The binder covers a patch of the major tail protein made up of a short helix, the loops on either side of it and the C-terminal end of the target chain. Much of this surface is alanine and threonine, with a glutamate and lysines adding charge, and a methionine and a leucine offering larger nonpolar side chains near the terminus.

Target sequence: MAGAKTLADGRIALWALTAKPANLAKPTITEITAGKKISCRILKNDYALGAESDTEINEQEMCKKGEGKAPGPTTYAGNITVLRYLDEAGKPVAADDFVWDLIKKKGTTIWLVEREGPDEAKEIEDGDIVSVYEAVLGTPTKPSDRFAGYIKRTAKLNIMDAAEDVAVGMAAL

Starting design, a minibinder of 63 residues: SNFAPAIDLSGYSRRQQRLIRRAQRLDRQTLRAAKRADRTGSPADDARTLRLAQQFVATLNQL

Predicted structure:
């Protein structure tokens, strides 16, 4: 009997770290908990984070027969839209608008930790499987449809390094 | 706890043992600071948590 498929809705959690992890492939609970959980402050419909495709190497030695097609570097997708939380005077409400502070400056590096599968609200635990991305932020942009929804900003995530499907653990020794 | 509670230190040098013990202290301090920052939402608590996390990571990188 085949196992049940898992719906993605409500099952993706995201943390943003401003302290670089010691080892992207061995993230610790302490490192993740020191960051900020941001999944409830970003839109799901345009969220993109992860490996997209490999480039293709079409070069081969003269002595070889056939096509020389080999996988090259992986291309990563990176896009988030943050919701803005402003008071009646248009000033940021710090307790809610903190994700904007993390992403507002072009060229800032953040580390993103994504967990897929458990309920989004579940706290990070030893053995959780996550993917960790080192991301450099692009210039945030305003939506083209300014009046169709909430005030928000969209940023490209330029992924510089990644460790996908790794286990969260205690501090590595 | 986020450190294995019974780390066998016998295979490590004295320097490594000092670093491991420092990392264990920083681990506890960082987790407490993070919990406080979540409760208060204050920028000062966030800054303290970040500083401790950076010290924790720096200590791990020396191992």
């Amino acid at each position: 009997m085949a196992g049940a498929k898992t719906l993605a809705d409500g099952r993706i959690a995201l943390w943003a770290l401003t302290a670089k992890p010691a080892n992207l492939a061995k993230p610790t609970i302490t490192e993740i908990t020191a960051g900020k959980k941001i999944s409830c402050r970003i839109l799901k419909n345009d969220y993109a984070l992860g490996a997209e495709s490999d480039t293709e190497i079409n070069e081969q030695e003269m002595c070889k027969k056939g096509e020389g097609k080999a996988p090259g570097p992986t291309t990563y997708a990176g896009n988030i839209t943050v919701l803005r939380y402003l008071d009646e005077a248009g000033k940021p409400v710090a307790a809610d608008d903190f994700v904007w502070d993390l992403i507002k400056k072009k060229g800032t590096t953040i580390w993103l930790v994504e967990r897929e599968g458990p309920d989004e609200a579940k706290e990070i635990e030893d053995g959780d499987i996550v993917s960790v991305y080192e991301a450099v932020l692009g210039t945030p942009t305003k939506p083209s449809d300014r009046f169709a929804g909430y005030i928000k900003r969209t940023a490209k995530l330029n992924i510089m390094d990644a460790a996908e499907d790794v286990a969260v653990g205690m501090a590595a020794l | 706890s986020n450190f294995a509670p019974a780390i066998d230190l016998s295979g490590y040098s004295r320097r490594q043992q000092r670093l491991i013990r420092r990392a264990q202290r920083l681990d506890r301090q960082t987790l407490r600071a993070a919990k406080r920052a979540d409760r208060t939402g204050s920028p000062a608590d966030d800054a303290r948590t970040l500083r401790l996390a950076q010290q924790f990571v720096a200590t791990l990188n020396q191992l």

All structures and effects on binding here are evaluated by computer, and none is measured.

At the start, the binder's first helix lies against target Thr30 and Thr33, with binder Asp27 hydrogen-bonded to the former. Its second helix spans the target helix and the loop before it, and binder Asp46 forms a salt bridge with target Lys36. The binder's N-terminal loop runs along target Ala171 and Leu173. Each round makes substitutions in the best design so far, called the template, and is compared with it.

Round 1 tests I7D/N61Q and gives a large loss in predicted affinity. In the template, binder Ile7 in the N-terminal loop rests on target Leu173, and binder Asn61 in the second helix grazes target Ala22. The variant cannot be placed reliably on the target. A charge beside that leucine may be costly, but the two substitutions are not tested separately.

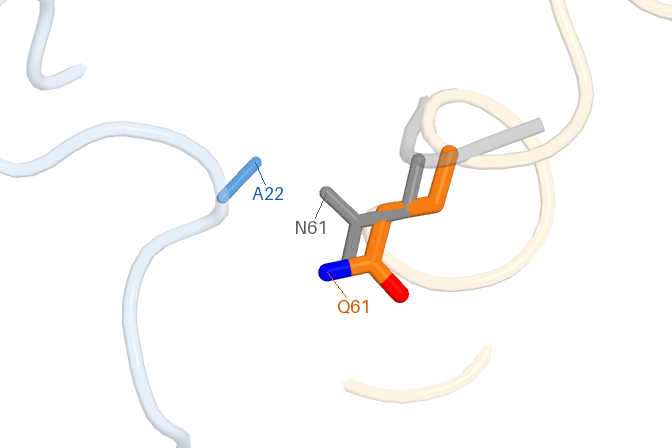
N61Q laid onto the template's pose near target Ala22, with the old side chain gray, the new one orange and the target blue. These views use one predicted model apiece and draw its polar contacts as dashes; only those that persist from model to model count as bonds in the text.

In round 2, the predicted strength of binding shrinks for S1Q/I7G. Binder Ser1 only brushes target Met170 beforehand, while glycine at position 7 removes the side chain that meets target Leu173. No dependable pose emerges. A floppier loop is one possible cause, though the glutamine may contribute.

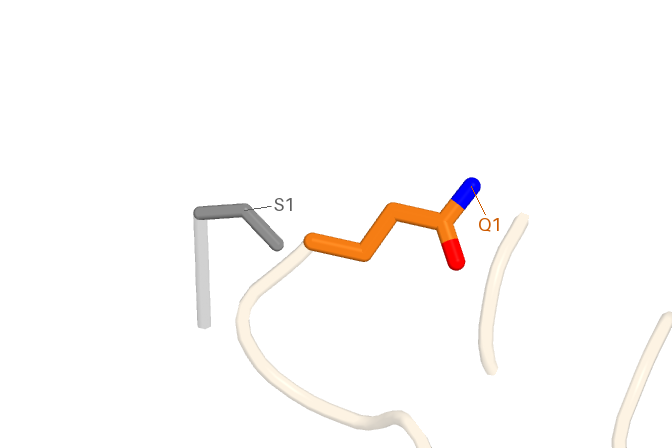
S1Q laid onto the template's pose, with no target residue close enough to draw.

Round 3 brings N2S/V57T, which is predicted to make the design bind better. Binder Asn2 has a backbone hydrogen bond to target Ala171, whereas Ser2 sits against target Ile29 and hydrogen-bonds to target Thr30. In the second helix, Thr57 keeps the valine's contact with target Ala22, adds target Pro21 and hydrogen-bonds to target Glu31. Binder Ala4 and Pro5 also engage target Met170, and binder Asp27 settles against target Thr30. Both new hydroxyls find polar partners, so either could explain the gain. This variant becomes the template.

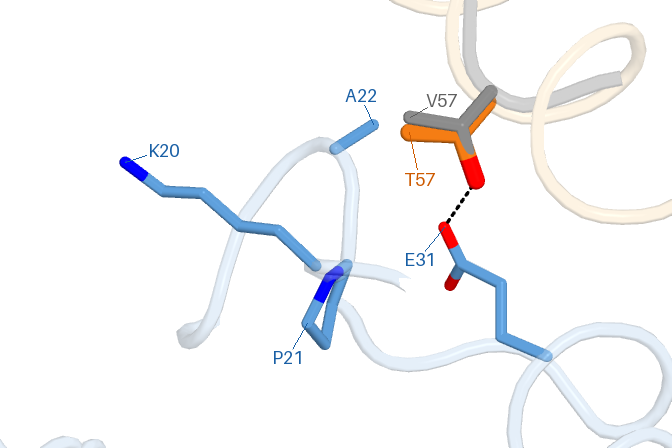
V57T beside target Lys20, Pro21, Ala22 and Glu31.

The model output for T30I in round 4 is essentially unaltered binding. Binder Thr30, in the first helix, touches the target's own Thr30, and isoleucine keeps that contact while reaching target Ala34. Among other shifts, binder Asp38 gains a salt bridge to target Lys36, but binder Ala4 loses its backbone bond to target Met170 and binder Leu31 leaves target Thr33. Gains and losses seem to cancel, and the template keeps threonine.

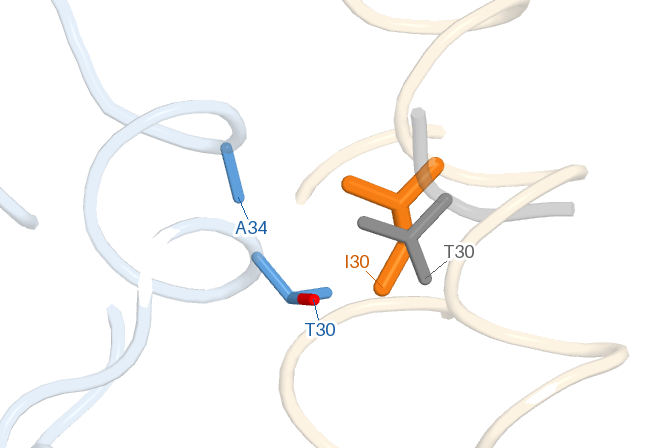
T30I beside target Thr30 and Ala34.

Under T30H in round 5, predicted binding is far worse. The same contact with target Thr30 is at stake, but now no convincing complex forms. Threonine and isoleucine both branch at the beta carbon, and the wide, polar ring of histidine probably fits poorly in the space they occupy.

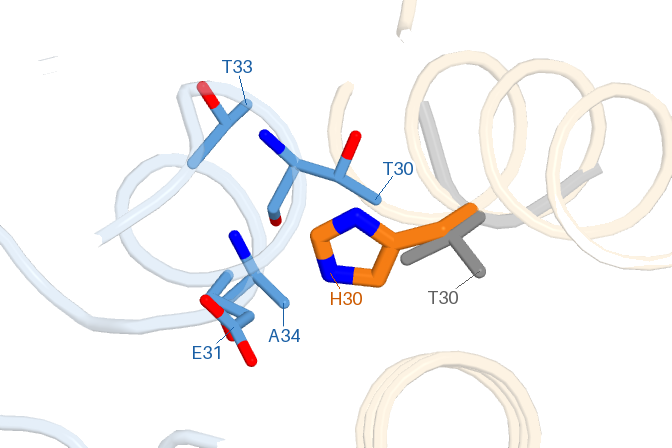
T30H laid onto the template's pose, with target Thr30, Glu31, Thr33 and Ala34.

Round 6, P5W/T57K, shows a steep loss in computed affinity. The template has binder Pro5 on target Met170 and binder Thr57 tucked against target Pro21, Ala22 and Glu31, while the variant's placement is uncertain. Lysine could in principle pair with the glutamate, but it may be too long for this niche. Trading a rigid proline for a bulky tryptophan could also disturb the loop.

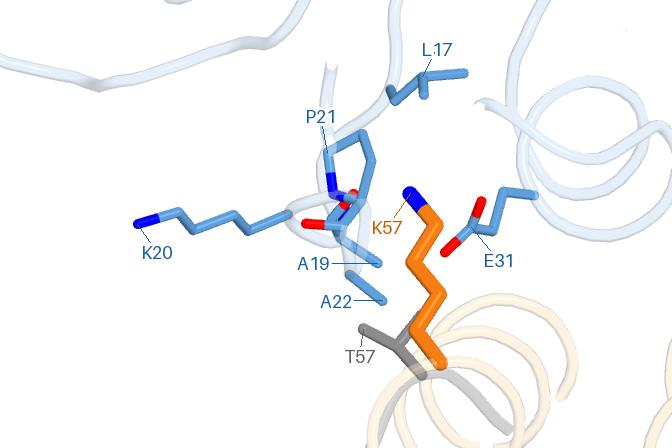
T57K laid onto the template's pose, with target Leu17, Ala19, Lys20, Pro21, Ala22 and Glu31.

For S2W/P5D in round 7, the modelled strength of binding drops sharply. Tryptophan removes the binder hydroxyl that bonds to target Thr30, and aspartate puts a charge where proline meets the nonpolar target Met170. Either could be harmful, and there is no trustworthy pose to tell them apart.

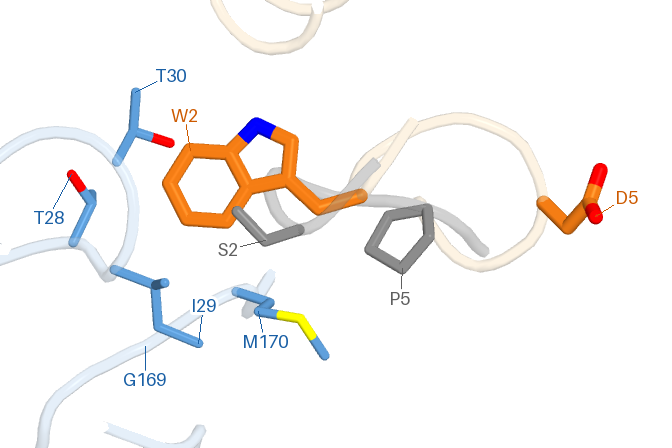
S2W/P5D laid onto the template's pose, with target Thr28, Ile29, Thr30, Gly169 and Met170.

In round 8, I20F/D27Y is expected to make the design bind far worse. Both positions are in the binder's first helix, where Ile20 leans on target Leu173 and Asp27 hydrogen-bonds to target Thr30. The variant finds no clear binding arrangement. Two aromatic rings may crowd this face, and tyrosine is unlikely to reproduce the bond made by a short carboxylate.

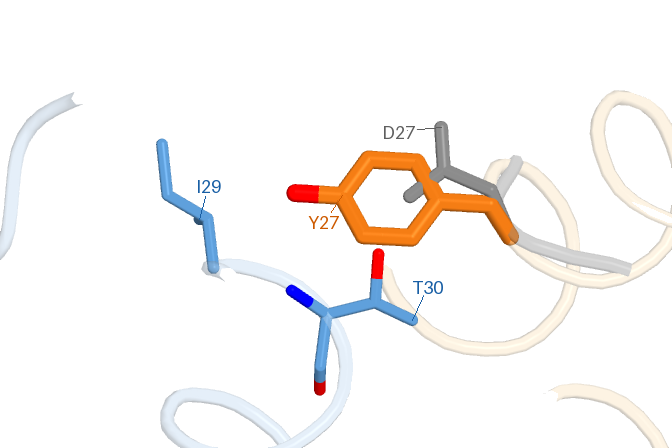
D27Y laid onto the template's pose, with target Ile29 and Thr30.

For I7S/N61L in round 9, the model returns improved binding. Binder Ile7 has no stable target contact in this template, and neither does the serine, so giving up the isoleucine may now cost little. Binder Leu61 lies on target Ala22 as the asparagine does, and is plausibly a better partner for a methyl group. Elsewhere, binder Leu31 gains target Thr30, while binder Ala4 and Pro5 lose their respective hydrogen bond and packing with target Met170. Neither substitution can take sole credit, and both enter the template.

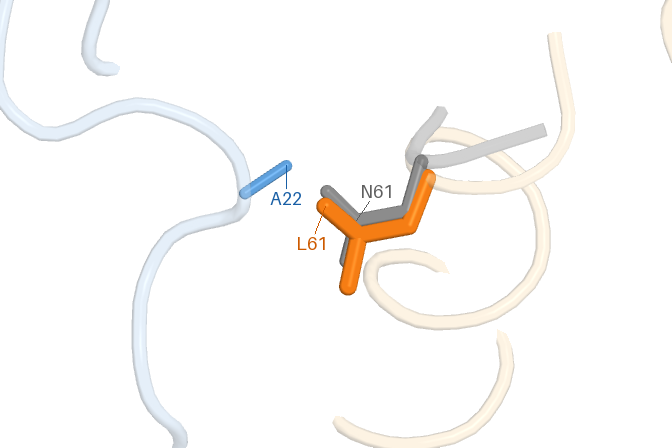
N61L beside target Ala22.

Under P5N in round 10, computed binding is much worse. Neither proline nor asparagine holds a lasting target contact here, so direct contacts do not explain the result. However, binder Ser2 loses a hydrogen bond to target Thr30, binder Leu31 leaves that same residue and binder Leu50 leaves target Thr18, although binder Phe56 gains target Met170. Proline may help by holding the loop in shape.

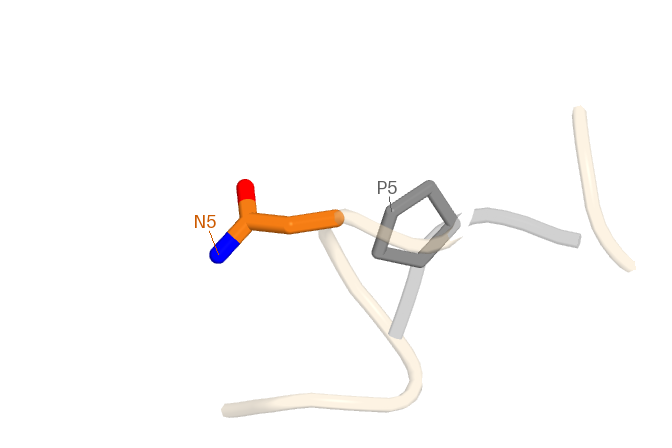
P5N, with no target residue near enough to draw.

Round 11 tests Y12W/L50V, with a loss in predicted affinity. Binder Leu50, in the second helix, sits firmly on target Thr18 and Ala19, which the shorter valine hardly reaches. At binder loop position 12, a glancing contact with target Leu173 gives way to one with target Ala172, and binder Leu31 also loses target Thr30. Reduced reach at position 50 is a plausible cause, though it is not isolated.

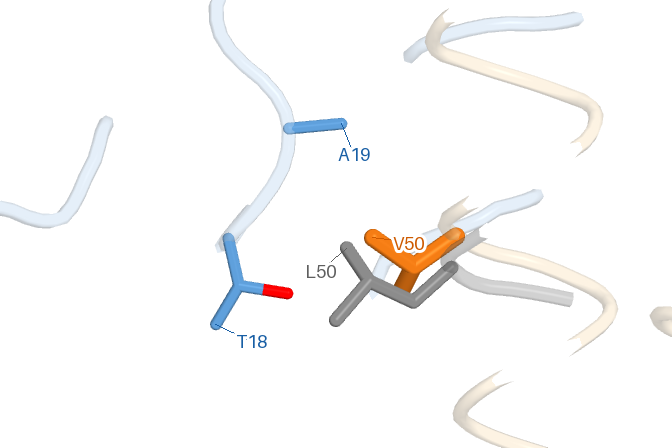
L50V beside target Thr18 and Ala19.

With S2T/D46W in round 12, the expected strength of binding falls a long way. Binder Ser2 nestles against target Thr28, Ile29 and Thr30, bonding to both the backbone and side chain of the last, and binder Asp46 pairs with target Lys36. The variant has no reliable pose. Tryptophan cannot make the salt bridge, and even threonine's extra methyl may crowd the serine's site.

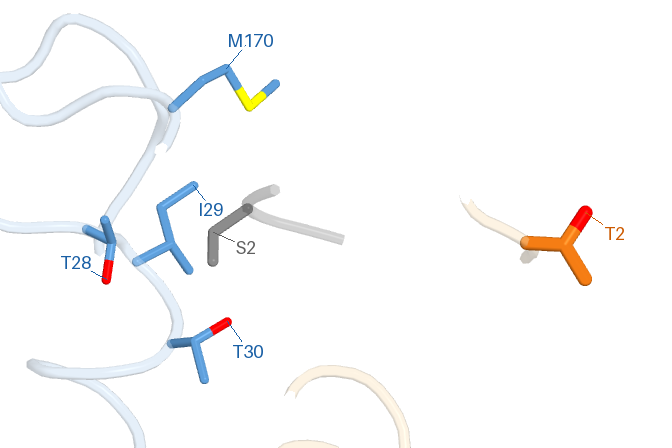
S2T laid onto the template's pose, with target Thr28, Ile29, Thr30 and Met170.

In round 13, S2Q alone is predicted to make the design bind worse. Binder Gln2 still touches target Ile29, but loses the packing on target Thr28 and Thr30 and both hydrogen bonds. Polarity alone appears insufficient: serine holds its hydroxyl close to the backbone, while glutamine probably carries its amide too far out.

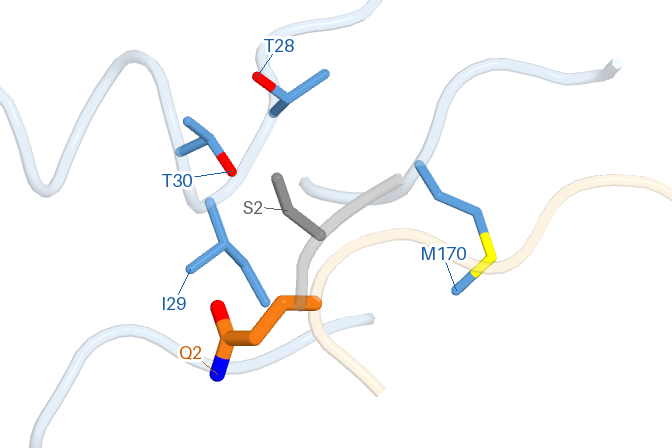
S2Q beside target Thr28, Ile29, Thr30 and Met170.

The model output for Y12L/L31H in round 14 is severely impaired binding. Binder Tyr12 only skims target Leu173 in the template, whereas binder Leu31 covers target Thr30 and Thr33. The variant cannot be positioned with confidence. A polar ring may cover those threonines less well than leucine, although an effect from the lost tyrosine remains possible.

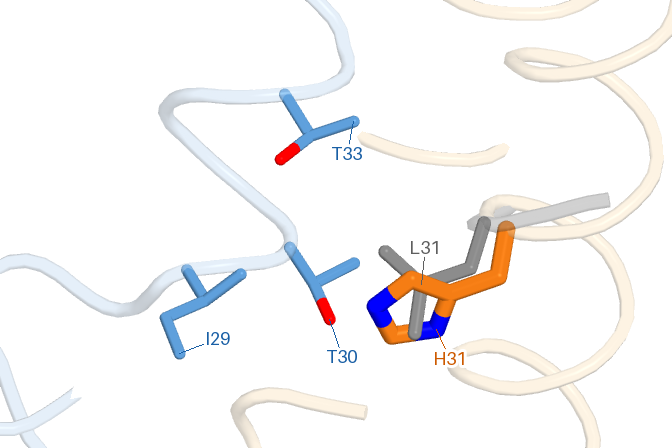
L31H laid onto the template's pose, with target Ile29, Thr30 and Thr33.

Under A6V/A34L in round 15, modelled binding is far worse. Binder Ala6, in the loop, has no regular partner on the target, while binder Ala34, in the first helix, sits directly against target Thr33. No credible pose results. Alanine lets helices approach closely, and leucine may push them apart.

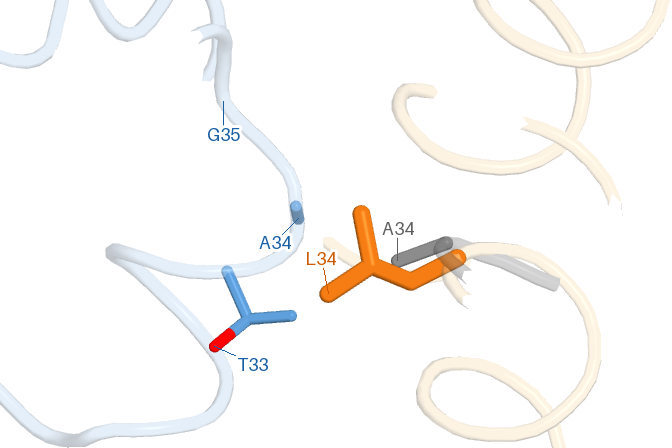
A34L laid onto the template's pose, with target Thr33, Ala34 and Gly35.

Round 16, A6I/A34M, gives another large loss in predicted affinity. Methionine offers a more flexible side chain opposite target Thr33, yet the complex is again unresolved. This fits a shortage of room at binder position 34. Both rounds also put a beta-branched residue at position 6, however, so a distorted loop fits too.

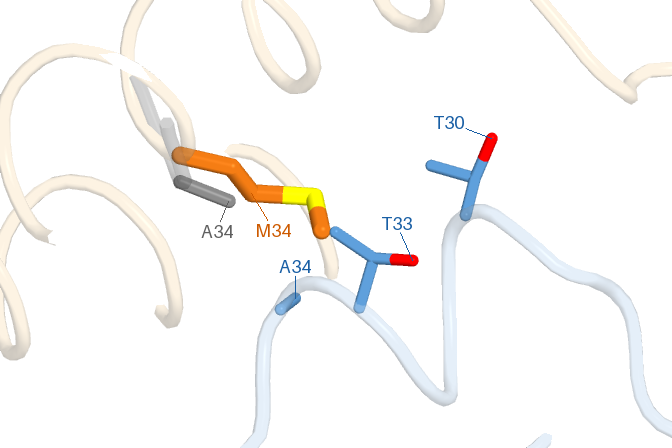
A34M laid onto the template's pose, with target Thr30, Thr33 and Ala34.

For A53V in round 17, the predicted strength of binding grows. Binder Ala53, in the second helix, scarcely reaches target Ala19 and Ala34, whereas valine presses against target Glu31 and Ala34. Its two extra carbons appear to fill a small gap, outweighing the lost contact between binder Thr57 and target Pro21. Val53 joins the template.

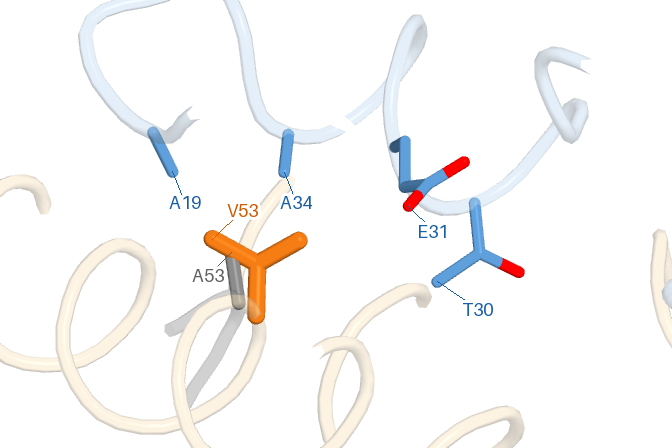
A53V beside target Ala19, Thr30, Glu31 and Ala34.

In round 18, T30S/V53A is computed to make the design bind far worse. It removes the valine that meets target Glu31 and Ala34, trims a methyl from the binder residue facing target Thr30, and leaves no dependable pose. The previous template holds its pose with Ala53, so the reversion alone does not account for this. Together with the isoleucine and histidine results, that suggests binder position 30 needs a branched side chain with some nonpolar surface.

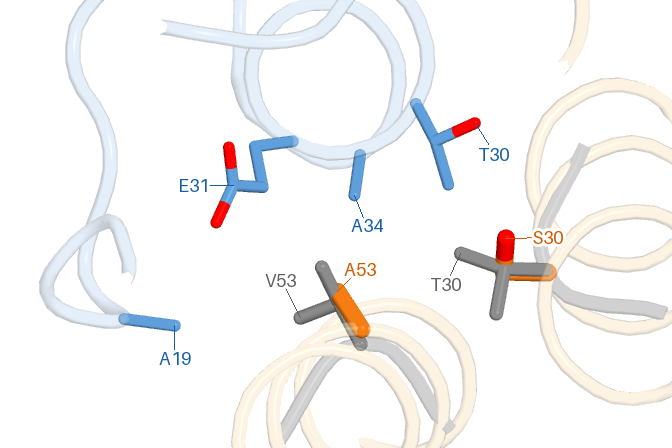
T30S/V53A laid onto the template's pose, with target Ala19, Thr30, Glu31 and Ala34.

The best design overall comes from round 17 and carries N2S/I7S/A53V/V57T/N61L. It is predicted to bind far better than the starting design, and its interface is modelled with confidence.

Final sequence: SSFAPASDLSGYSRRQQRLIRRAQRLDRQTLRAAKRADRTGSPADDARTLRLVQQFTATLLQL

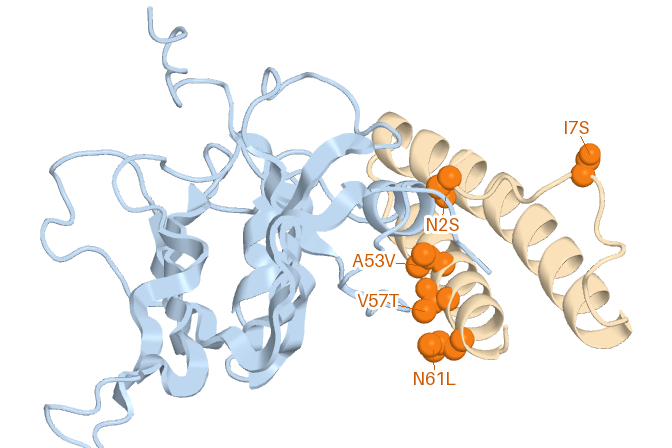
The whole final complex, with the target pale blue, the binder pale orange and the side chains that differ from the start as orange spheres.

Against this target, the predictions favor close packing by small and medium side chains around a few well-placed polar groups. Target Thr30 is the hub, taking hydrogen bonds from binder Ser2 and Asp27 and packing from binder Thr30, Leu31 and Phe56. The best-supported preferences in the binder, each tested singly, are serine over glutamine at 2, proline over asparagine at 5, threonine or isoleucine over histidine at 30, and valine over alanine at 53.

The favored design also offers a hydroxyl at 57 to target Glu31, an acid at 46 to target Lys36, and leucines at 50, 60 and 61 to the loop bearing target Thr18, Ala19 and Ala22. Binder Phe3, Ala4, Tyr12, Ile20 and Leu63 cover the target's nonpolar C-terminal end. With less certainty, because the substitutions come in pairs, the predictions argue against bulk at binder positions 27 and 34, a polar ring at 31, loss of the acid at 46, a shorter side chain at 50 and a long, charged one at 57.